Interviewer: The target is a UPF0033 domain-containing protein from Thermodesulfobacteriota.

Target sequence: MSDHSLQELLLDIRGQICPSSLLTALREINLRQNDLRARRCRIIVLSDHRDATVTIPEMVKNMGYAVRVTQESGAYRIEIGHEE

Starting binder: SKKRRKVRRLLRKAKRLIKKLAKKLGRRIKKYFNKAKKAVKKGKKKKALKYLNIIEDIGSNALEEYQKAGDHKNSHRTTQLLITISLLIAAVNQ

A model of the two together, with the target as the first chain:
């Protein structure tokens, strides 16, 4: 199994409000650009704000990444990775 | 091209946002922004990213200080610029 070639990196921004929370996510994505584009990692953003489920995916798609939003009890999970 | 139009649009937005910053911060960031803009126009990707990263560092330090001081107006202005810089970094890397 090649699970050593893919990392899921958790960015927990629960308790942060917009626009600080957006900036935190964007900076992390740019920091890990090479790993994201090489499919060595995915970034999982956890937010407790519904607005993040609109704003972050919009910006992430603008940056050229794929995004998927799921809702968990008490949190929104925003999965960011390289497009197939 | 679509990428070049996006970068140009983001550069114009960043320029407007820099003008709204506190004077001392704005002058310091403008120095590196002009260098980044030149590098972009010359197609020097690595150099453009170098200057954009410097702006990011300067802005992040200032934002931390504004937040500690409870300076909400300058925190907001600085955050808006930093978001635009992040989008620029991503666009240049595309």
């Amino acid at each position: 199994m090649s699970d050593h070639s893919l990392q899921e990196l958790l960015l927990d921004i629960r308790g942060q409000i917009c626009p600080s929370s957006l900036l935190t996510a964007l900076r992390e994505i740019n920091l890990r650009q090479n790993d994201l584009r090489a499919r060595r990692c995915r970034i999982i953003v956890l937010s407790d704000h519904r607005d993040a489920t609109v704003t972050i995916p919009e910006m992430v798609k603008n940056m050229g990444y794929a995004v998927r939003v799921t809702q968990e009890s008490g949190a929104y999970r925003i999965e960011i990775g390289h497009e197939e | 091209s679509k990428k070049r139009r996006k970068v140009r649009r983001l550069l114009r937005k960043a320029k407007r946002l820099i003008k709204k910053l506190a004077k001392k911060l704005g002058r310091r960031i403008k120095k590196y922004f002009n260098k980044a803009k030149k590098a972009v126009k010359k197609g020097k990707k690595k150099k453009a990213l170098k200057y954009l990263n410097i702006i990011e560092d300067i802005g992040s330090n200032a934002l931390e200080e504004y937040q500690k001081a409870g300076d909400h107006k300058n925190s907001h202005r600085t955050t808006q610029l930093l978001i635009t810089i992040s989008l620029l970094i991503a666009a240049v890397n595309q």

Designer: The structures and outcomes here are a model's predictions, plausible but never verified by measurement.

Interviewer: Does Gln67Ser+Gln94Thr in the binder favour binding or disfavour it?

Designer: Neither, the predictions suggest, so the starting design remains our baseline. Position 67, on helix 3, loses a faint contact with target Ser20. The terminal residue 94 trades a hydrogen bond to target Met63's backbone for a brush with Arg37. Neither original contact seems essential.

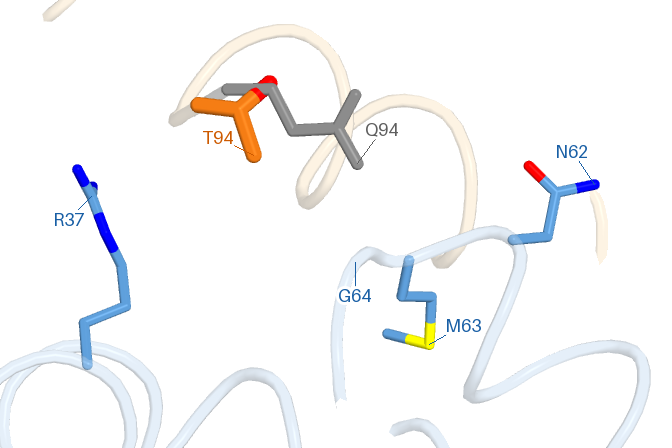
Gln94Thr near target Arg37 and Met63, with the old side chain gray, the new one orange and target residues blue. Only one of the repeated predictions is pictured each time, with dashes for its possible hydrogen bonds; the text counts only contacts that most of the models share.

Interviewer: After Glu56Leu+Gln80Met, does the binder attach better than before?

Designer: No, it is predicted to attach less well. Glu56, on helix 3, forms a salt bridge with target Arg27, whereas uncharged leucine finds no lasting contact. Position 80 stays off the target, so the lost pairing is the likelier cause.

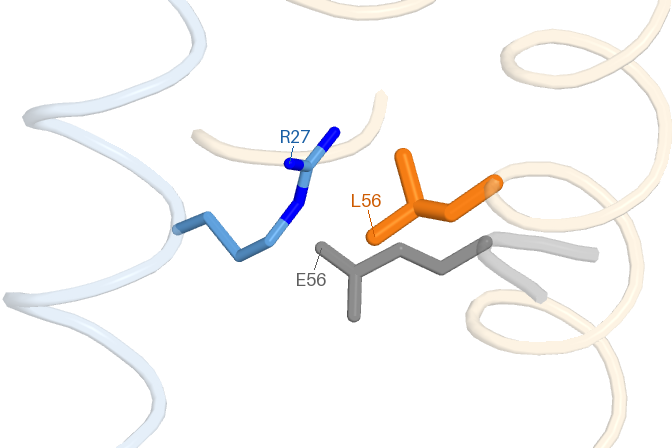
Glu56Leu beside target Arg27.

Interviewer: Suppose Glu56Tyr+Ala90Met+Gln94Lys were present. Would this become a poorer binder?

Designer: No, it is modelled as about as good, and the baseline stays. Tyr56 still rests against target Arg27, though the salt bridge and binder Ser60's hydrogen bond go. Met90 extends to target Leu26, Ile29 and Asn30, and Lys94 meets target Arg37. The added packing may offset the losses.

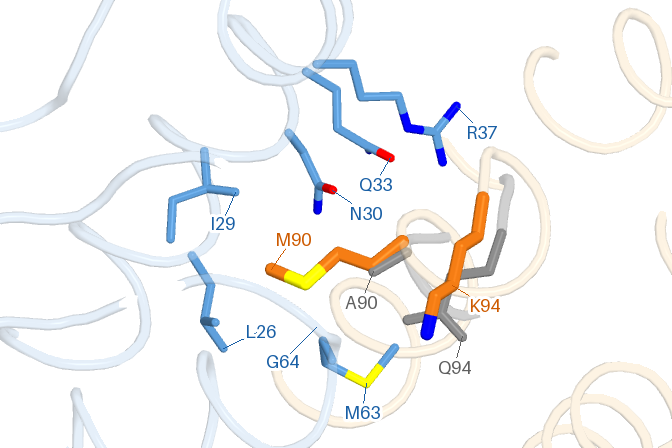
Ala90Met+Gln94Lys among target Leu26, Ile29, Asn30, Arg37 and Met63.

Interviewer: Does Ile83Lys+Ser86Ala favour binding or disfavour it?

Designer: It favours predicted binding and becomes the baseline. Both sit on helix 4. Lys83 keeps target Leu22 and exchanges Leu23 for Met59, plausibly using its long hydrocarbon stem. Ala86 retains serine's contacts, since the hydrogen bond to target Asn30 uses the binder's backbone. Binder Gln67 and Ala90 gain hydrogen bonds while Ser60 and Gln94 lose theirs. Neither mutation can take sole credit.

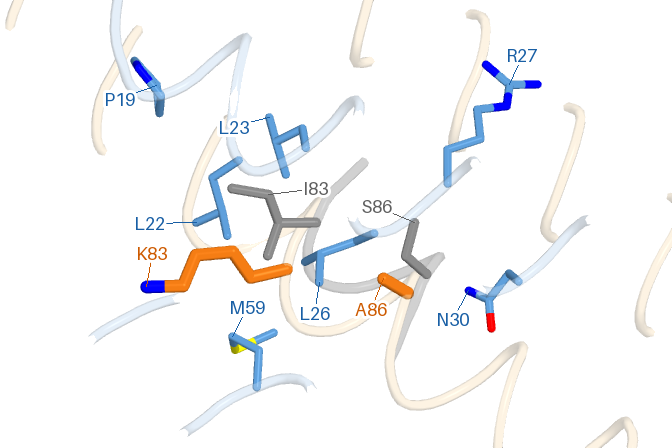
Ile83Lys+Ser86Ala with target Leu22, Leu23, Leu26, Asn30 and Met59.

Interviewer: With Leu82Ile+Ala86Ile+Ala90Thr, does it attach better?

Designer: No, less well in the model. Ile82 keeps target Leu23, but position 86 shifts from target Leu26 to Met59. Thr90 hydrogen-bonds to target Asn30, while binder positions 90 and 93 lose their bonds to target Gln33. These side chains all branch near the backbone, which may suit this helix poorly.

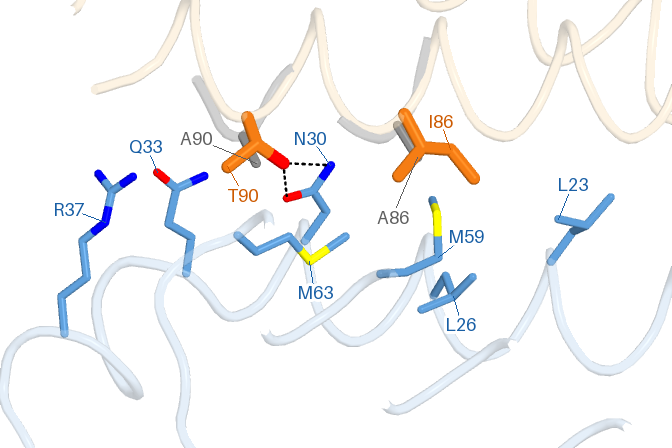
Ala86Ile+Ala90Thr near target Leu26, Asn30, Gln33 and Met59.

Interviewer: Suppose the next round brings Leu82Lys+Ile89Val. Is the binder poorer?

Designer: Yes, predicted to be much poorer. The positions still touch target Leu23 and Asn30 respectively, but a charge now lies against a hydrophobic leucine, which is probably costly. Elsewhere, binder Lys83 leaves target Met59 and pairs with Asp51, and binder Lys6 loses its hydrogen bond to target Asn62.

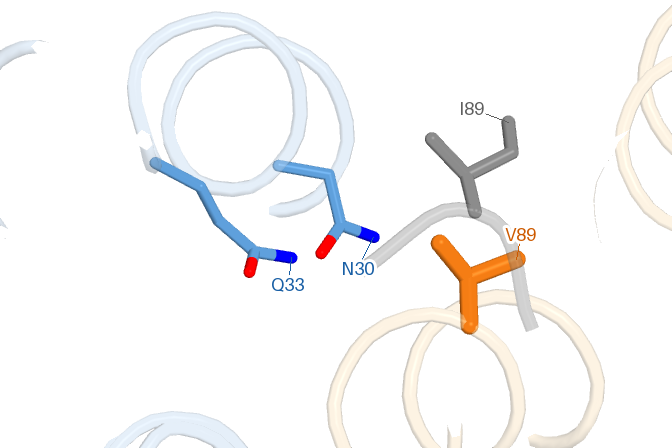
Ile89Val beside target Asn30 and Gln33.

Interviewer: Is binding favoured or disfavoured by Lys44Asp+Lys73Leu+Ala86Leu?

Designer: Disfavoured, the model says. Positions 44 and 73 stay off the target, Leu86 keeps target Leu26 and Asn30, and binder Gln94 even regains its hydrogen bond. The contacts don't explain the decline.

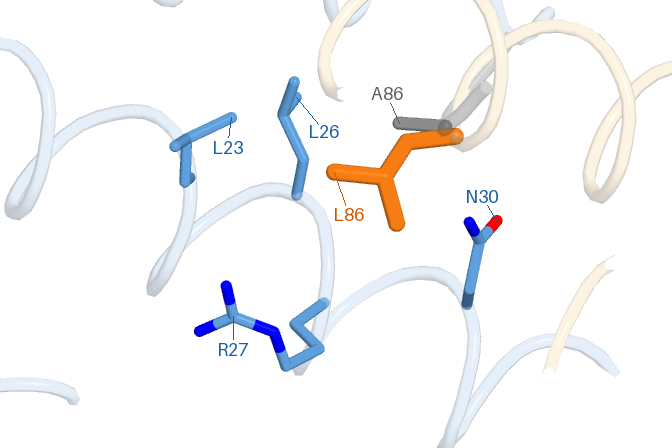
Ala86Leu with target Leu23, Leu26, Arg27 and Asn30.

Interviewer: After Arg8Lys+Arg27Lys+Thr78Val, is attachment better?

Designer: No, it is expected to be about as before, so none is kept. This Arg27 is the binder's own, on helix 2. None of these positions holds a target contact before or after.

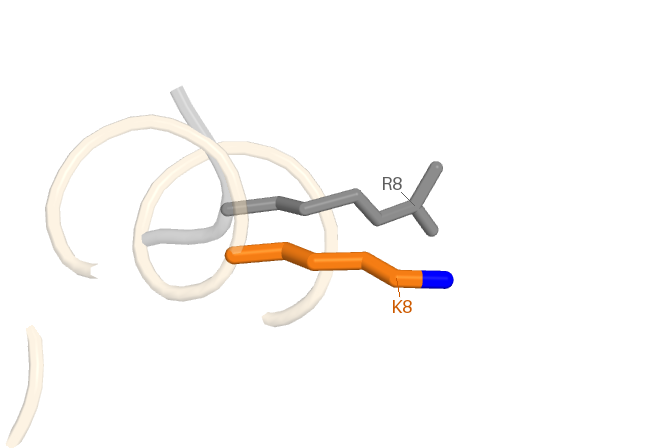
Arg8Lys, with no target residue near enough to draw.

Interviewer: Would Asn53Glu+Glu56Ala+Leu63Gly make a poorer binder?

Designer: Yes, a far poorer one, by prediction. Glu53 takes over the salt bridge to target Arg27, and Ala56 lies against target Leu23. Binder Thr79 and Leu82 lose their hold on target Pro19 and Leu23. Moving the charge may shift the binder, and glycine may loosen helix 3.

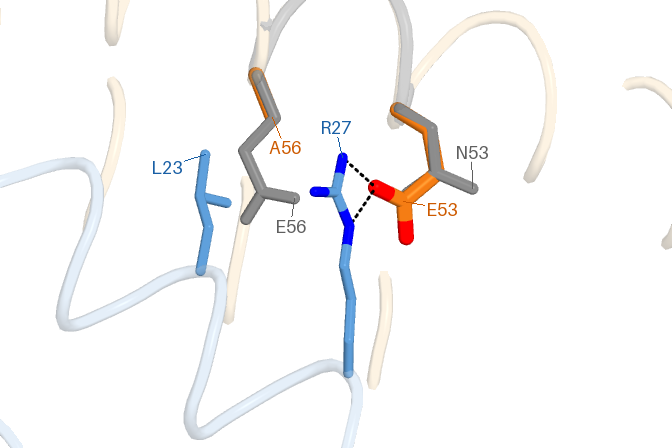
Glu56Ala+Asn53Glu near target Leu23 and Arg27, with the old binder laid onto the new pose.

Interviewer: Does Arg4Met+Ala62Gly+Glu64Asp favour binding or disfavour it?

Designer: Neither, as computed, and the baseline stands. These residues on helices 1 and 3 have no lasting target contact in either form.

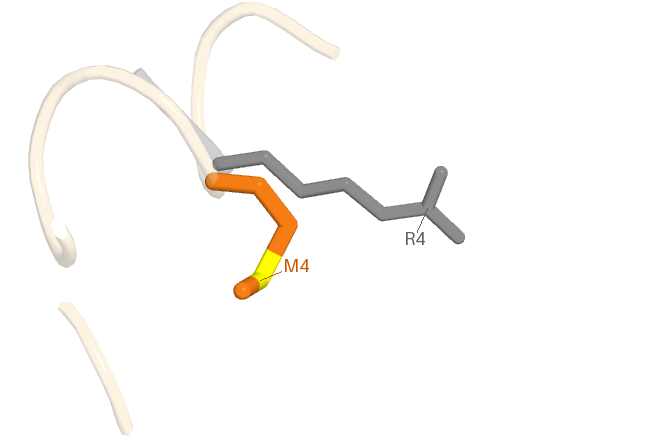
Arg4Met, with no target residue in drawing range.

Interviewer: Does the binder attach better after Glu56Lys+Asp57Asn?

Designer: No, predicted attachment is far weaker. Both acids form salt bridges with target Arg27 in the baseline. Asn57 lets go, and Lys56 puts a positive charge beside the arginine, probably repelling it. Hydrogen bonds to target Gln33 also vanish.

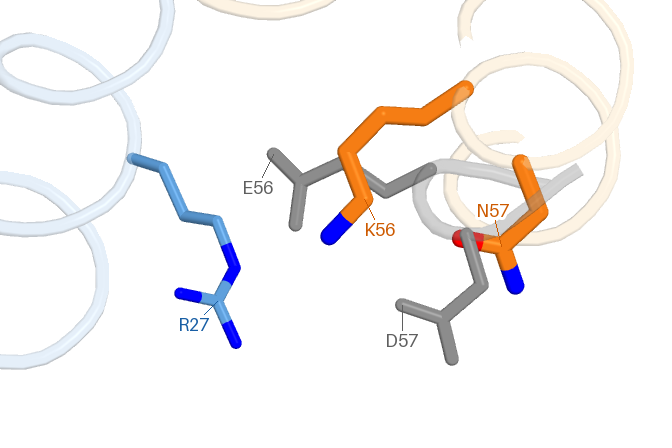
Glu56Lys+Asp57Asn beside target Arg27.

Interviewer: Suppose Glu56Tyr+Thr79Lys were present. Would binding be poorer?

Designer: Yes, far poorer in the model, which cannot place the binder reliably, so the new contacts are unknown. Tyr56 gives up the salt bridge but is tolerated in an earlier combination. That casts suspicion on Lys79, which puts a charge where threonine meets target Pro19.

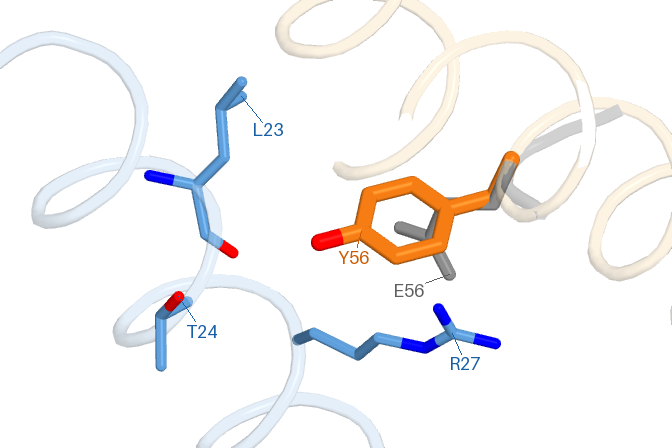
Glu56Tyr near target Leu23, Thr24 and Arg27, with the variant laid onto the earlier pose.

Interviewer: Does Ser60Gln+Ala86Leu favour binding or disfavour it?

Designer: It disfavours modelled binding. Gln60 only grazes the target. Leu86 adds contact with target Leu23, but binder Ala90 loses its hydrogen bond to target Gln33. Every round enlarging Ala86 so far does worse, suggesting limited room, though other mutations always come along.

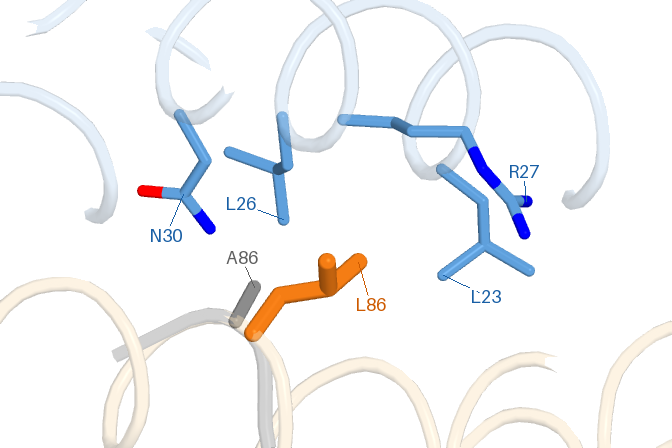
Ala86Leu among target Leu23, Leu26, Arg27 and Asn30.

Interviewer: After Lys83Glu+Gln94Phe, does it attach better?

Designer: No, less well, by prediction. Glu83 still lies against target Leu22 and Met59, and Phe94, like the glutamine, against target Arg37. Unchanged partners offer no explanation, though the charge reversal may matter.

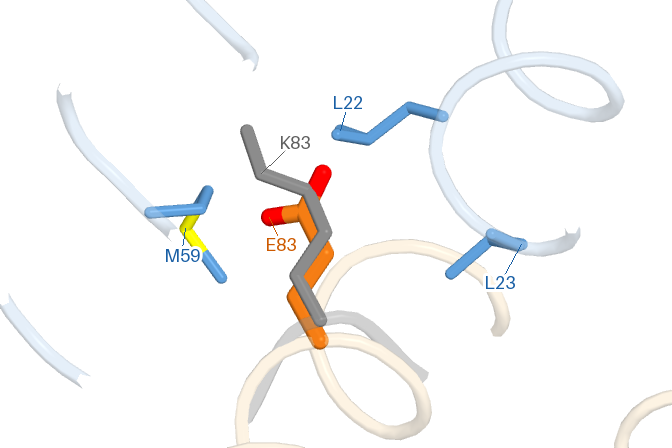
Lys83Glu with target Leu22, Leu23 and Met59.

Interviewer: Would Leu17Ala+Thr79Phe make this a poorer binder?

Designer: No, a better one as computed, and it becomes the baseline. Phe79, on helix 4, covers target Leu23 as well as Pro19, and an aromatic ring plausibly suits that nonpolar patch. Binder Leu63 also settles on Pro19, although Lys83 and Ala86 lose some packing. Ala17 is off the interface, but its share cannot be separated.

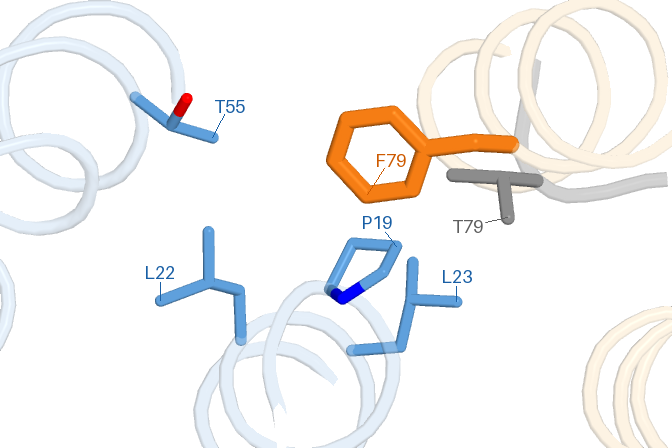
Thr79Phe among target Pro19, Leu22, Leu23 and Thr55.

Interviewer: Does Gln67Phe+Lys83Val+Gln94Ser favour binding or disfavour it?

Designer: It strongly disfavours predicted binding, and no dependable arrangement emerges. In the baseline, Gln67 hydrogen-bonds to target Cys18 and Ser20, while Lys83 and Gln94 rest on target Met59 and Arg37. Phenylalanine might crowd its site, or valine fall short, but the cause is uncertain.

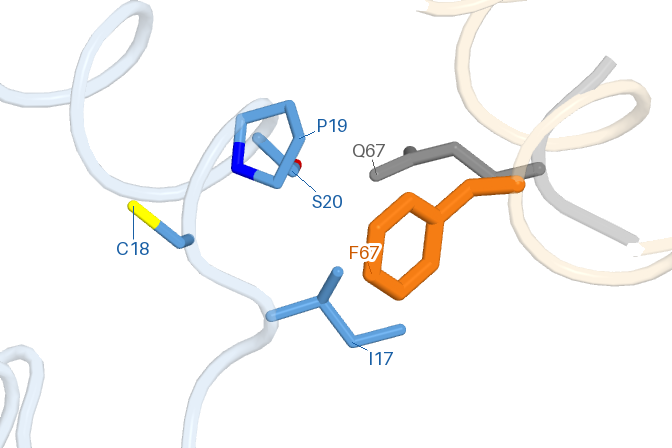
Gln67Phe near target Ile17, Cys18, Pro19 and Ser20.

Interviewer: With Val7Ile+Gln67Ala+Lys73Arg, does it attach better?

Designer: Yes, it is predicted to attach better, and all three join the baseline. Ala67 gives up glutamine's hydrogen bonds and just brushes target Ile17, yet binder Phe79 now also reaches target Leu22 and Thr55. A smaller neighbour may let the ring settle, though Ile7 and Arg73 could contribute from off the interface.

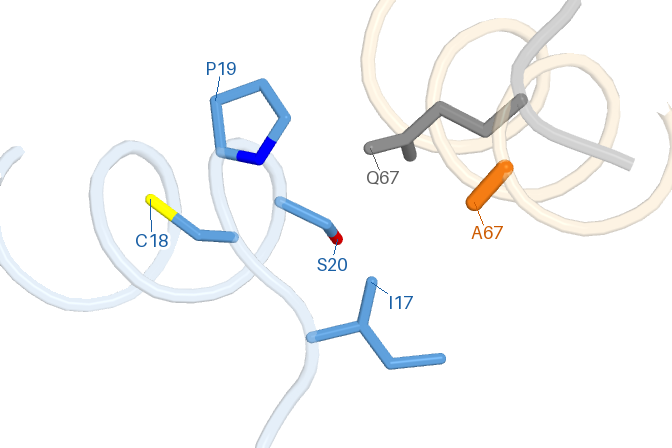
Gln67Ala near target Ile17, Cys18, Pro19 and Ser20.

Interviewer: Suppose Ser60Thr+Asn74Gln+Phe79Thr were present. Would it be poorer?

Designer: Yes, the model expects it to be much poorer. Thr79 keeps only target Pro19, losing Leu22, Leu23 and Thr55, and packing regained by binder Lys83 and Ala86 doesn't compensate. Position 60 merely skims the target and 74 stays clear, so losing the ring is the likeliest cause.

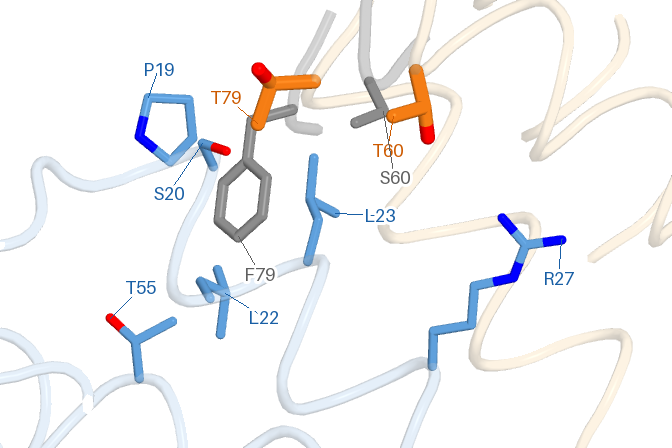
Phe79Thr+Ser60Thr with target Pro19, Leu22, Leu23, Arg27 and Thr55.

Interviewer: Which design is best overall?

Designer: The one carrying Val7Ile+Leu17Ala+Gln67Ala+Lys73Arg+Thr79Phe+Ile83Lys+Ser86Ala. It is predicted to bind far better than the start, with a confidently modelled interface.

Final binder: SKKRRKIRRLLRKAKRAIKKLAKKLGRRIKKYFNKAKKAVKKGKKKKALKYLNIIEDIGSNALEEYAKAGDHRNSHRTFQLLKTIALLIAAVNQ

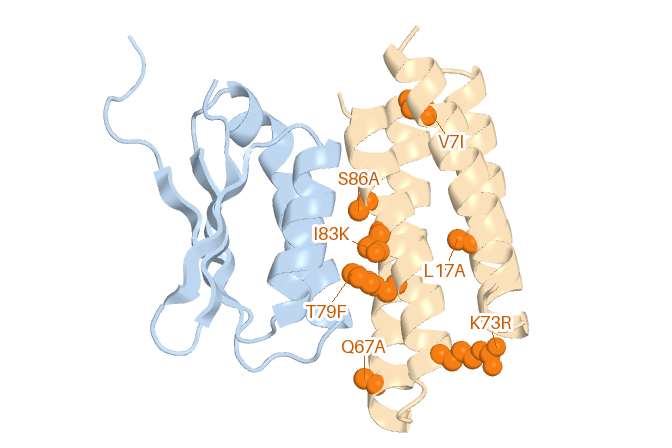
The whole final complex, target pale blue and binder pale orange, with side chains that differ from the start as orange spheres.

Interviewer: What does this target want from a binder?

Designer: The predictions favour hydrophobic cover around target Pro19, Leu22 and Leu23, supplied by an aromatic ring at binder position 79 with Leu63 and Leu82 alongside. They also favour acids at 56 and 57, facing target Arg27.

Further along helix 4, Lys83 and Leu87 cover target Met59, and Ile89 lies against target Asn30. Small alanines at 86 and 90 make backbone hydrogen bonds to target Asn30 and Gln33. Binder Asn93 adds a bond to Gln33, and Lys6 one to the backbone of target Asn62. Alanine suffices at 67, where the hydrogen bonds appear dispensable.

The predictions argue against lysine at 56, 79 or 82, an acid at 83, and bulky hydrophobic residues at 67 or 86. Each warning is an inference, because those mutations always arrive with others.